# Fitting a Nanobody to Profilin-1

How does a binder grip a surface of small alanines and prolines, exposed backbone and scattered polar groups? This largely helical site on profilin-1 from Caenorhabditis elegans poses that problem to a nanobody. The structures and binding effects described here, however plausible, are computed rather than measured.

Target sequence: MSGWNAYIDTMTAAAPSIKRCAIVGAADGSVWARTEADNVFKASEEELKTFVALFNDVTQVPAKGADIEGVHYVVPRTEESLIFGKKENTGFFAVKTKSAVLIAVYEGPNEVAAQVRKAVESMQTYLNNAGY

Starting nanobody: QVQLQESGGGLVQPGGSLRLSCAASGFTFSTYDMYWVRQAPEKGLEWVSTISYSGSNTYYKDSVKGRFTVSRDNAKNTLYLQMNSLKPEDAAQYYCAKQYDILTGSFGEFDYRGQGTQVTVSS

Co-folded model of the target and the binder:
């Protein structure tokens, strides 16, 4: 398997509590790759366009929260290239690279969330170093 | 203090089976995803398998799919790897780990792994 699907496989293997994830274009939210089949990452083009635009000013996101896959998340904090959203025992981590936004939706306790964050940040660094 | 202790390695013939165990202490085992990683002599680290904290999701390196089964018993704080149909290329030191970065091939900053257990496959 070549292309962007291999990165999806790597993220889910690195953090097996990821339920769904996607790699989307940072400029327009276009889907480059996503989990498929029984774990399809289901977000509309309009939702993804709105979502990636949050990275234009992450400081405003905690006041508004964020929506992905039709689910509204509280955003307790952000960093320059990272948004963390939480709803009950689920959450997401989204990170921005040079060209892309990586989104991982997970379920599990805080310890699992920390492992998911590490996996997503490792991929962020890898893609940035590769020019993406 | 995090402690992981692998056991169950040994010498087997090609086609044989071994079951590895990893006893965990010093952390809440049931809330962490866990990893099996191996290293053959003079080679880099190679990811083998990953299992979610509840045990509901498992992932395998392509070359071991169908032959290896990862499992866990959270009541006993123990991680397992059942290895069937063993091949010479499976010979390695096997580690269980609380952290592993598949992209960089490293155990991370704190190196949370055990001492390893040796698997040798010879005719």
């Amino acid at each position: 398997m070549s292309g962007w699907n291999a990165y999806i496989d790597t993220m889910t293997a690195a953090a097996p509590s990821i339920k769904r994830c996607a790699i989307v274009g940072a400029a327009d939210g276009s889907v480059w790759a996503r989990t498929e089949a029984d774990n399809v990452f289901k977000a509309s083009e309009e939702e993804l366009k709105t979502f990636v635009a949050l990275f234009n000013d992450v400081t405003q996101v905690p006041a508004k929260g964020a929506d992905i896959e039709g689910v509204h998340y509280v955003v307790p904090r952000t960093e320059e290239s990272l948004i963390f959203g939480k709803k009950e025992n689920t959450g997401f981590f989204a990170v921005k690279t040079k060209s892309a936004v990586l989104i991982a939706v997970y379920e599990g306790p805080n310890e699992v969330a920390a492992q998911v964050r590490k996996a997503v940040e490792s991929m962020q660094t890898y893609l940035n170093n590769a020019g993406y | 203090q995090v402690q992981l202790q692998e056991s169950g390695g040994g010498l087997v013939q090609p086609g044989g089976s071994l079951r590895l165990s990893c006893a965990a202490s010093g952390f809440t085992f049931s809330t962490y995803d866990m990893y099996w990683v191996r290293q053959a002599p003079e080679k880099g680290l190679e990811w083998v398998s990953t299992i979610s904290y509840s045990g509901s999701n498992t992932y395998y390196k392509d070359s071991v799919k169908g032959r290896f089964t990862v499992s866990r018993d959270n009541a006993k704080n123990t991680l397992y790897l059942q290895m069937n149909s063993l091949k010479p290329e499976d010979a390695a030191q096997y580690y269980c780990a609380k952290q592993y970065d598949i992209l960089t091939g490293s155990f991370g900053e704190f190196d949370y792994r055990g001492q390893g257990t040796q698997v040798t496959v010879s005719s």

Numbering runs sequentially along each chain, not by an antibody scheme. Each step changes the parent sequence, meaning the best nanobody so far.

## Step 1

Problem: Does changing glutamine 99 to aspartate and glycine 105 to aspartate improve binding, or is it a liability?

Solution: It is probably a liability, by prediction. Neither original residue, both in the binding loop CDR3, steadily touches the target. Asp99 gains a salt bridge to target Lys118 while Asp105 stays unengaged, so the contacts do not explain a loss. The parent sequence stays.

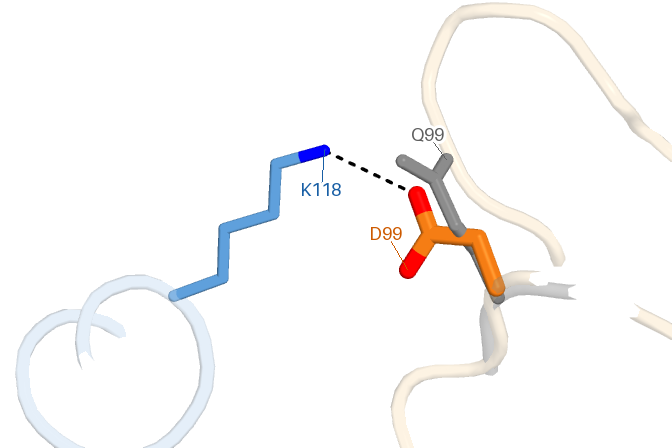
Glutamine 99 to aspartate near Lys118, with the old side chain gray, the new one orange and target residues blue. In every panel, a dashed line is a polar contact in that particular model; a bond that most other predictions lack is treated as absent in the text.

## Step 2

Problem: Gain, loss or no change from glutamine 99 to aspartate with glycine 105 to glutamate?

Solution: Essentially no change is predicted. Asp99 again pairs with target Lys118, and position 105 still has no lasting partner. The salt bridge may only repay the cost of stripping water from its charges. Neither change is kept.

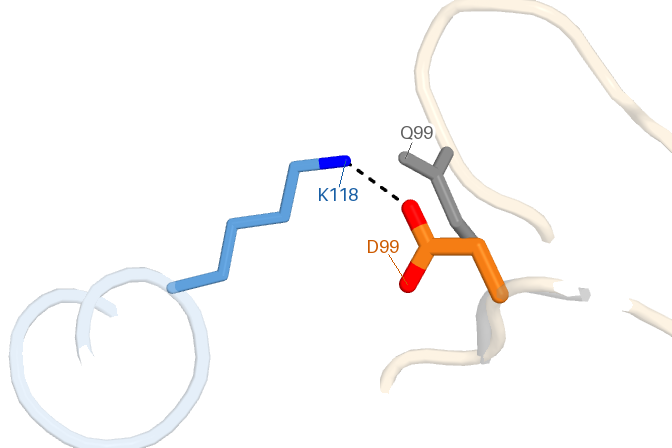
Glutamine 99 to aspartate beside target Lys118.

## Step 3

Problem: Does changing glutamine 99 to aspartate and aspartate 111 to alanine favour binding or disfavour it?

Solution: Neither, the prediction suggests. Binder position 111, in CDR3, makes no stable contact before or after. Even with net charge preserved, the bridge to target Lys118 brings no evident benefit, and the parent sequence stands.

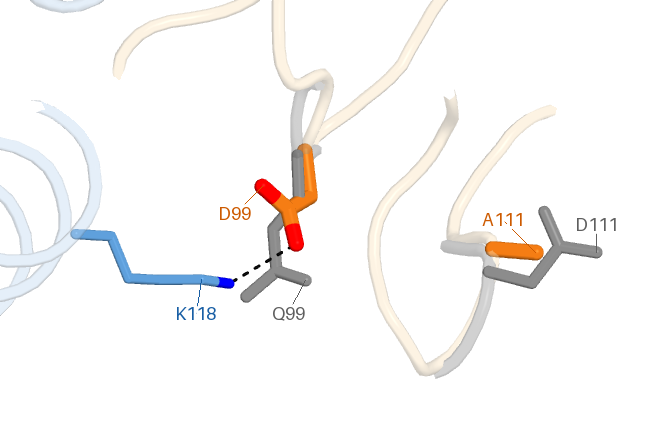
Glutamine 99 to aspartate and aspartate 111 to alanine, with target Lys118.

## Step 4

Problem: Following glutamine 99 to aspartate and threonine 104 to proline, how does binding compare with the parent sequence's?

Solution: It is predicted to be far worse, and the variant is dropped. Neither original residue holds the target, yet the binder now has no reliable placement. Since Asp99 permits one in earlier steps, proline may be distorting CDR3 by restricting its backbone.

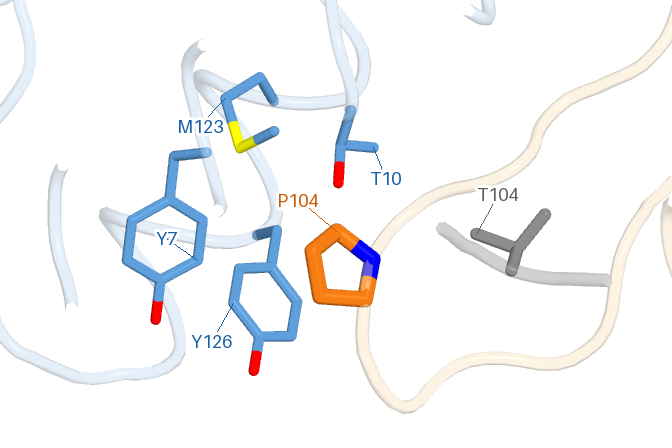
Threonine 104 to proline, with the parent overlaid on the new pose, and target Tyr7, Thr10, Met123 and Tyr126.

## Step 5

Problem: Does changing glutamine 99 to aspartate, aspartate 101 to serine and isoleucine 102 to proline improve binding, or is it a liability?

Solution: It is a large predicted liability. In the parent's CDR3, Asp101 hydrogen-bonds to target Ser122, and Ile102 rests against target Ala13 and Ala14. The variant's placement is too uncertain to assign contacts. A shorter side chain at 101 or a stiffer backbone at 102 could be responsible. Nothing carries forward.

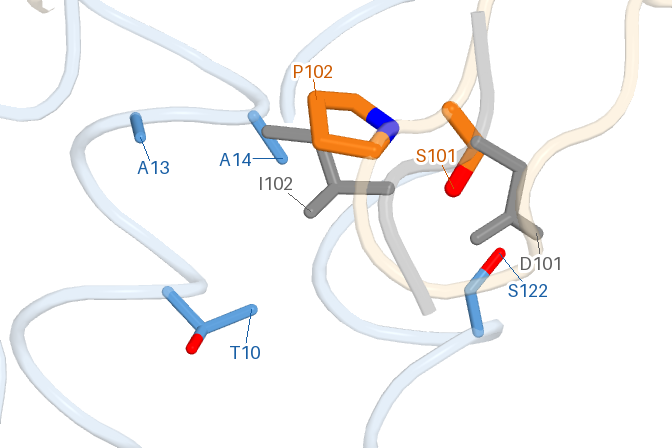
Isoleucine 102 to proline and aspartate 101 to serine, with target Thr10, Ala13, Ala14 and Ser122.

## Step 6

Problem: Gain, loss or no change from glutamine 99 to tryptophan, aspartate 101 to asparagine and leucine 103 to phenylalanine?

Solution: A large predicted gain, making this the parent sequence. Unlike glutamine, Trp99 lies against target Gln115, Lys118 and Ala119. Asn101 preserves the bond to target Ser122. Phe103 keeps leucine's contacts with target Thr10, Ser122, Met123 and Tyr126, and adds Met11. Elsewhere, binder Asp33 gains a hydrogen bond to the target's Ser17 backbone. The broad rings plausibly bury more helix surface, though this step isolates no single change.

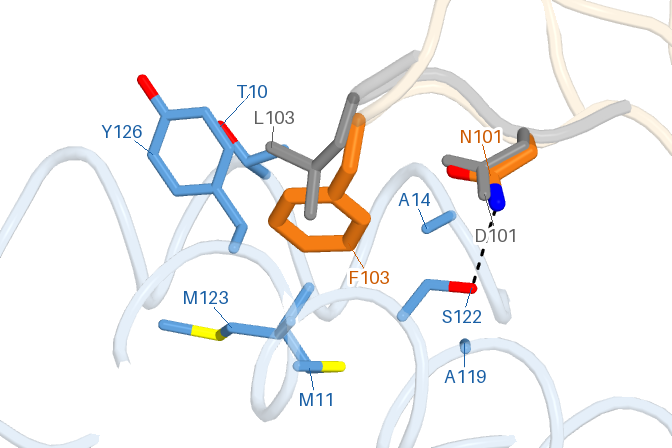
Leucine 103 to phenylalanine and aspartate 101 to asparagine, with target Thr10, Met11, Ser122, Met123 and Tyr126.

## Step 7

Problem: Does changing phenylalanine 103 to leucine and glutamate 109 to aspartate favour binding or disfavour it?

Solution: Neither, it seems from the prediction. Leu103 gives up target Met11 but keeps the ring's other partners, while CDR3 position 109 remains unengaged. This suggests that phenylalanine is not essential to the preceding gain. The parent sequence is retained.

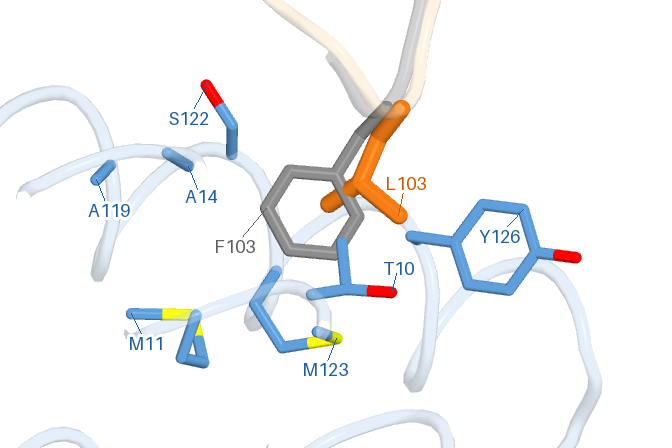
Phenylalanine 103 to leucine among target Thr10, Met11, Ser122, Met123 and Tyr126.

## Step 8

Problem: Following tryptophan 99 to aspartate, asparagine 101 to aspartate and phenylalanine 103 to tyrosine, how does the binder compare with the parent sequence?

Solution: It is expected to bind far worse, and is set aside. Position 99 trades broad packing for the salt bridge to target Lys118. Asp101 still bonds to target Ser122, but Tyr103 loses target Met11 and Tyr126. Both the missing tryptophan and a hydroxyl in greasy surroundings may contribute.

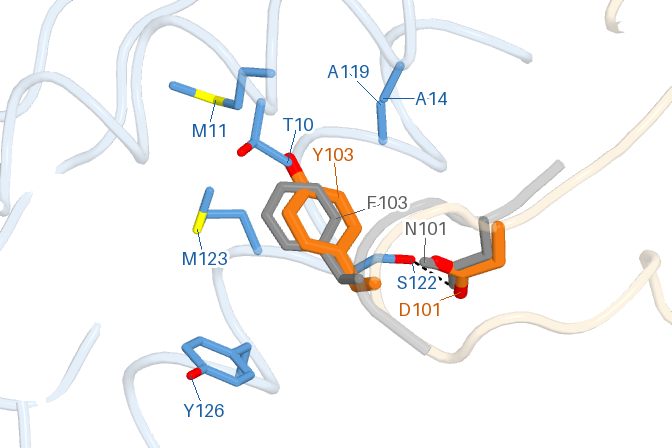
Phenylalanine 103 to tyrosine and asparagine 101 to aspartate, with target Met11, Ser122, Met123 and Tyr126.

## Step 9

Problem: Does changing tryptophan 99 to alanine, asparagine 101 to aspartate and phenylalanine 103 to leucine improve binding, or is it a liability?

Solution: It is a severe liability as modelled, so the parent sequence remains. The parent's CDR3 contacts give way to no dependable arrangement. Because Asp101 and Leu103 both engage the target in the starting nanobody, suspicion falls on Ala99, whose methyl group cannot cover what tryptophan does.

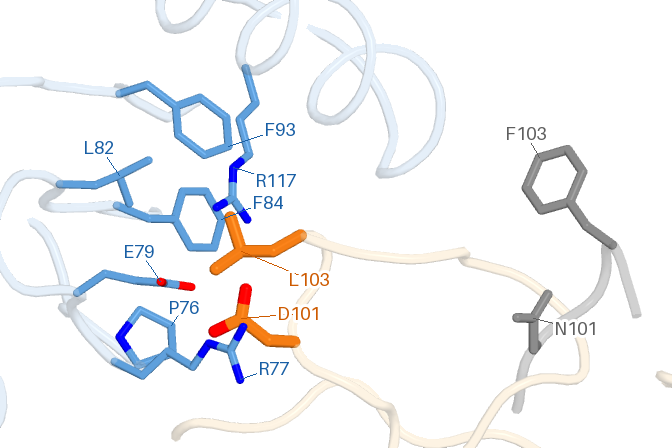
Phenylalanine 103 to leucine and asparagine 101 to aspartate, with the parent overlaid on the new pose, and target Arg77, Leu82, Phe84 and Phe93.

## Step 10

Problem: Gain, loss or no change from serine 54 to threonine, isoleucine 102 to leucine, phenylalanine 103 to leucine and tyrosine 112 to serine?

Solution: A slight computed gain, and all four enter the parent sequence. Leu102 keeps target Ala13 and Ala14 but releases Thr10, and Leu103 releases target Met11. Binder positions 54 (CDR2) and 112 (CDR3) lack persistent contacts in either form. The contacts leave this gain unexplained.

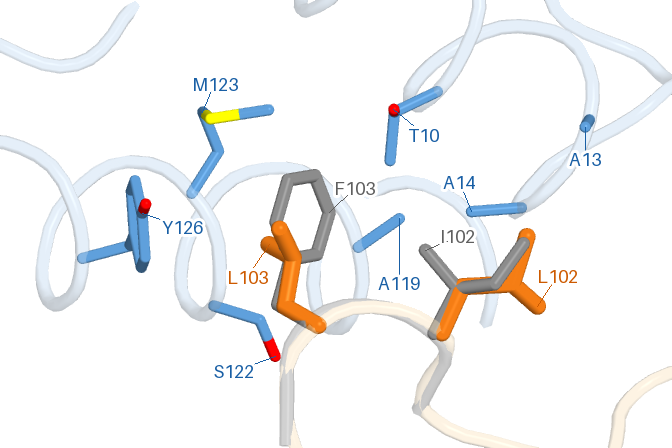
Phenylalanine 103 to leucine and isoleucine 102 to leucine, with target Thr10, Ala13, Ala14 and Met123.

## Step 11

Problem: Does changing leucine 102 to isoleucine and leucine 103 to phenylalanine favour binding or disfavour it?

Solution: Neither, as modelled. Ile102 regains target Thr10, while Phe103 loses target Tyr126 without reaching Met11. These hydrophobic pairs appear roughly interchangeable, and the parent sequence keeps its leucines.

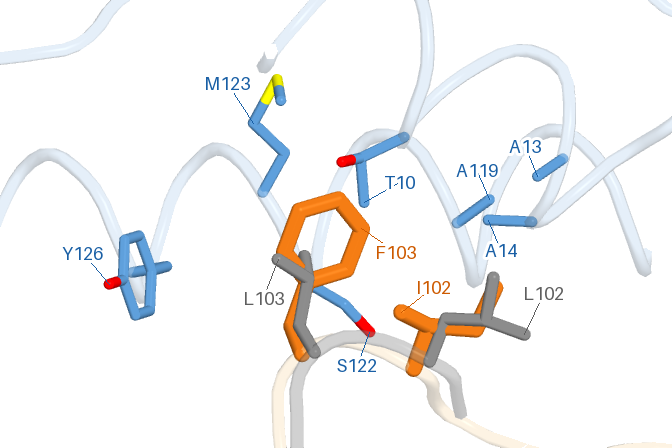
Leucine 103 to phenylalanine and leucine 102 to isoleucine, with target Thr10, Ala13, Ala14 and Tyr126.

## Step 12

Problem: Following asparagine 101 to leucine, how does the binder compare with the parent sequence?

Solution: It is predicted to bind far worse, so asparagine stays. Leucine is similar in size, but its side chain cannot hydrogen-bond to target Ser122 and finds no other lasting contact. Binder Trp99 also exchanges target Ala119 for Ala114. The polar link therefore seems to help position the loop.

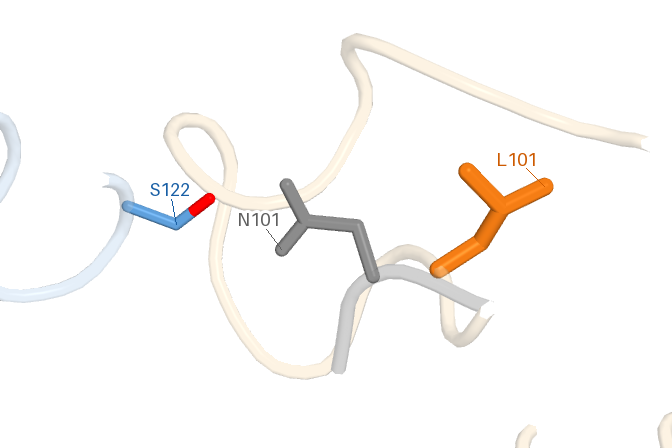
Asparagine 101 to leucine beside target Ser122.

## Step 13

Problem: Does changing threonine 58 to lysine improve binding, or is it a liability?

Solution: Neither; it is predicted to be neutral and is not kept. Neither side chain engages the target from this CDR2 position. Binder Leu103 slips away from target Tyr126 at no apparent cost.

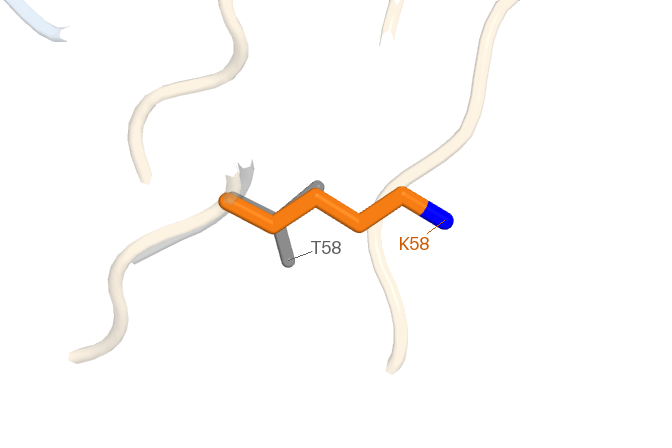
Threonine 58 to lysine, with no target residue near enough to draw.

## Step 14

Problem: Gain, loss or no change from threonine 58 to lysine, asparagine 101 to aspartate and leucine 103 to phenylalanine?

Solution: A slight predicted gain, and all three are kept. Position 58 remains unengaged, Asp101 maintains the bond to target Ser122, and Phe103 adds target Met11. Binder Leu102 now reaches target Thr10 as well. Fuller packing may help, but the credit belongs to the combination.

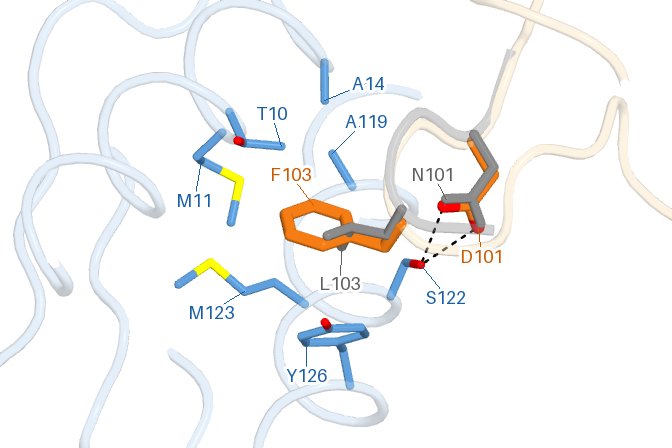
Leucine 103 to phenylalanine and asparagine 101 to aspartate, with target Thr10, Met11, Ser122, Met123 and Tyr126.

## What this target wants

Step 14 gives the best design, predicted to bind far better than the start, with a confidently modelled interface. It differs from the start by carrying Thr54, Lys58, Trp99, Leu102, Phe103 and Ser112.

Final sequence: QVQLQESGGGLVQPGGSLRLSCAASGFTFSTYDMYWVRQAPEKGLEWVSTISYTGSNKYYKDSVKGRFTVSRDNAKNTLYLQMNSLKPEDAAQYYCAKWYDLFTGSFGEFDSRGQGTQVTVSS

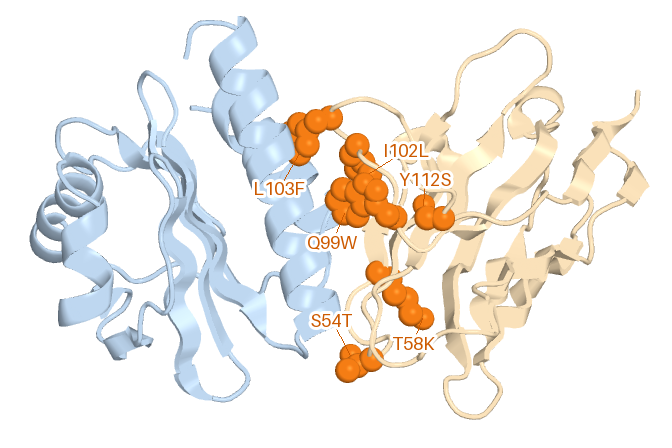
The final complex, with the target pale blue, the binder pale orange and side chains that differ from the start as orange spheres.

The predictions favour a CDR3 that combines hydrophobic packing with a polar anchor. That means tryptophan at 99 over target Gln115, Lys118 and Ala119, and aspartate or asparagine at 101 to bond with target Ser122. Leucine or isoleucine at 102 suits target Ala13 and Ala14, while phenylalanine or leucine at 103 suits the patch around target Thr10, Met123 and Tyr126.

Other contacts persist but go untested. Binder Asp33, Tyr35, Thr50 and Asn57 hydrogen-bond to the target backbone between Ala13 and Ser17, and binder Tyr32, Trp47, Tyr53 and Tyr59 supply aromatic packing.

The predictions disfavour leucine at 101, and combinations that replace Trp99 with alanine or aspartate, put proline at 102 or 104, or include tyrosine at 103. A salt bridge to target Lys118 appears to be a poor substitute for covering that helix.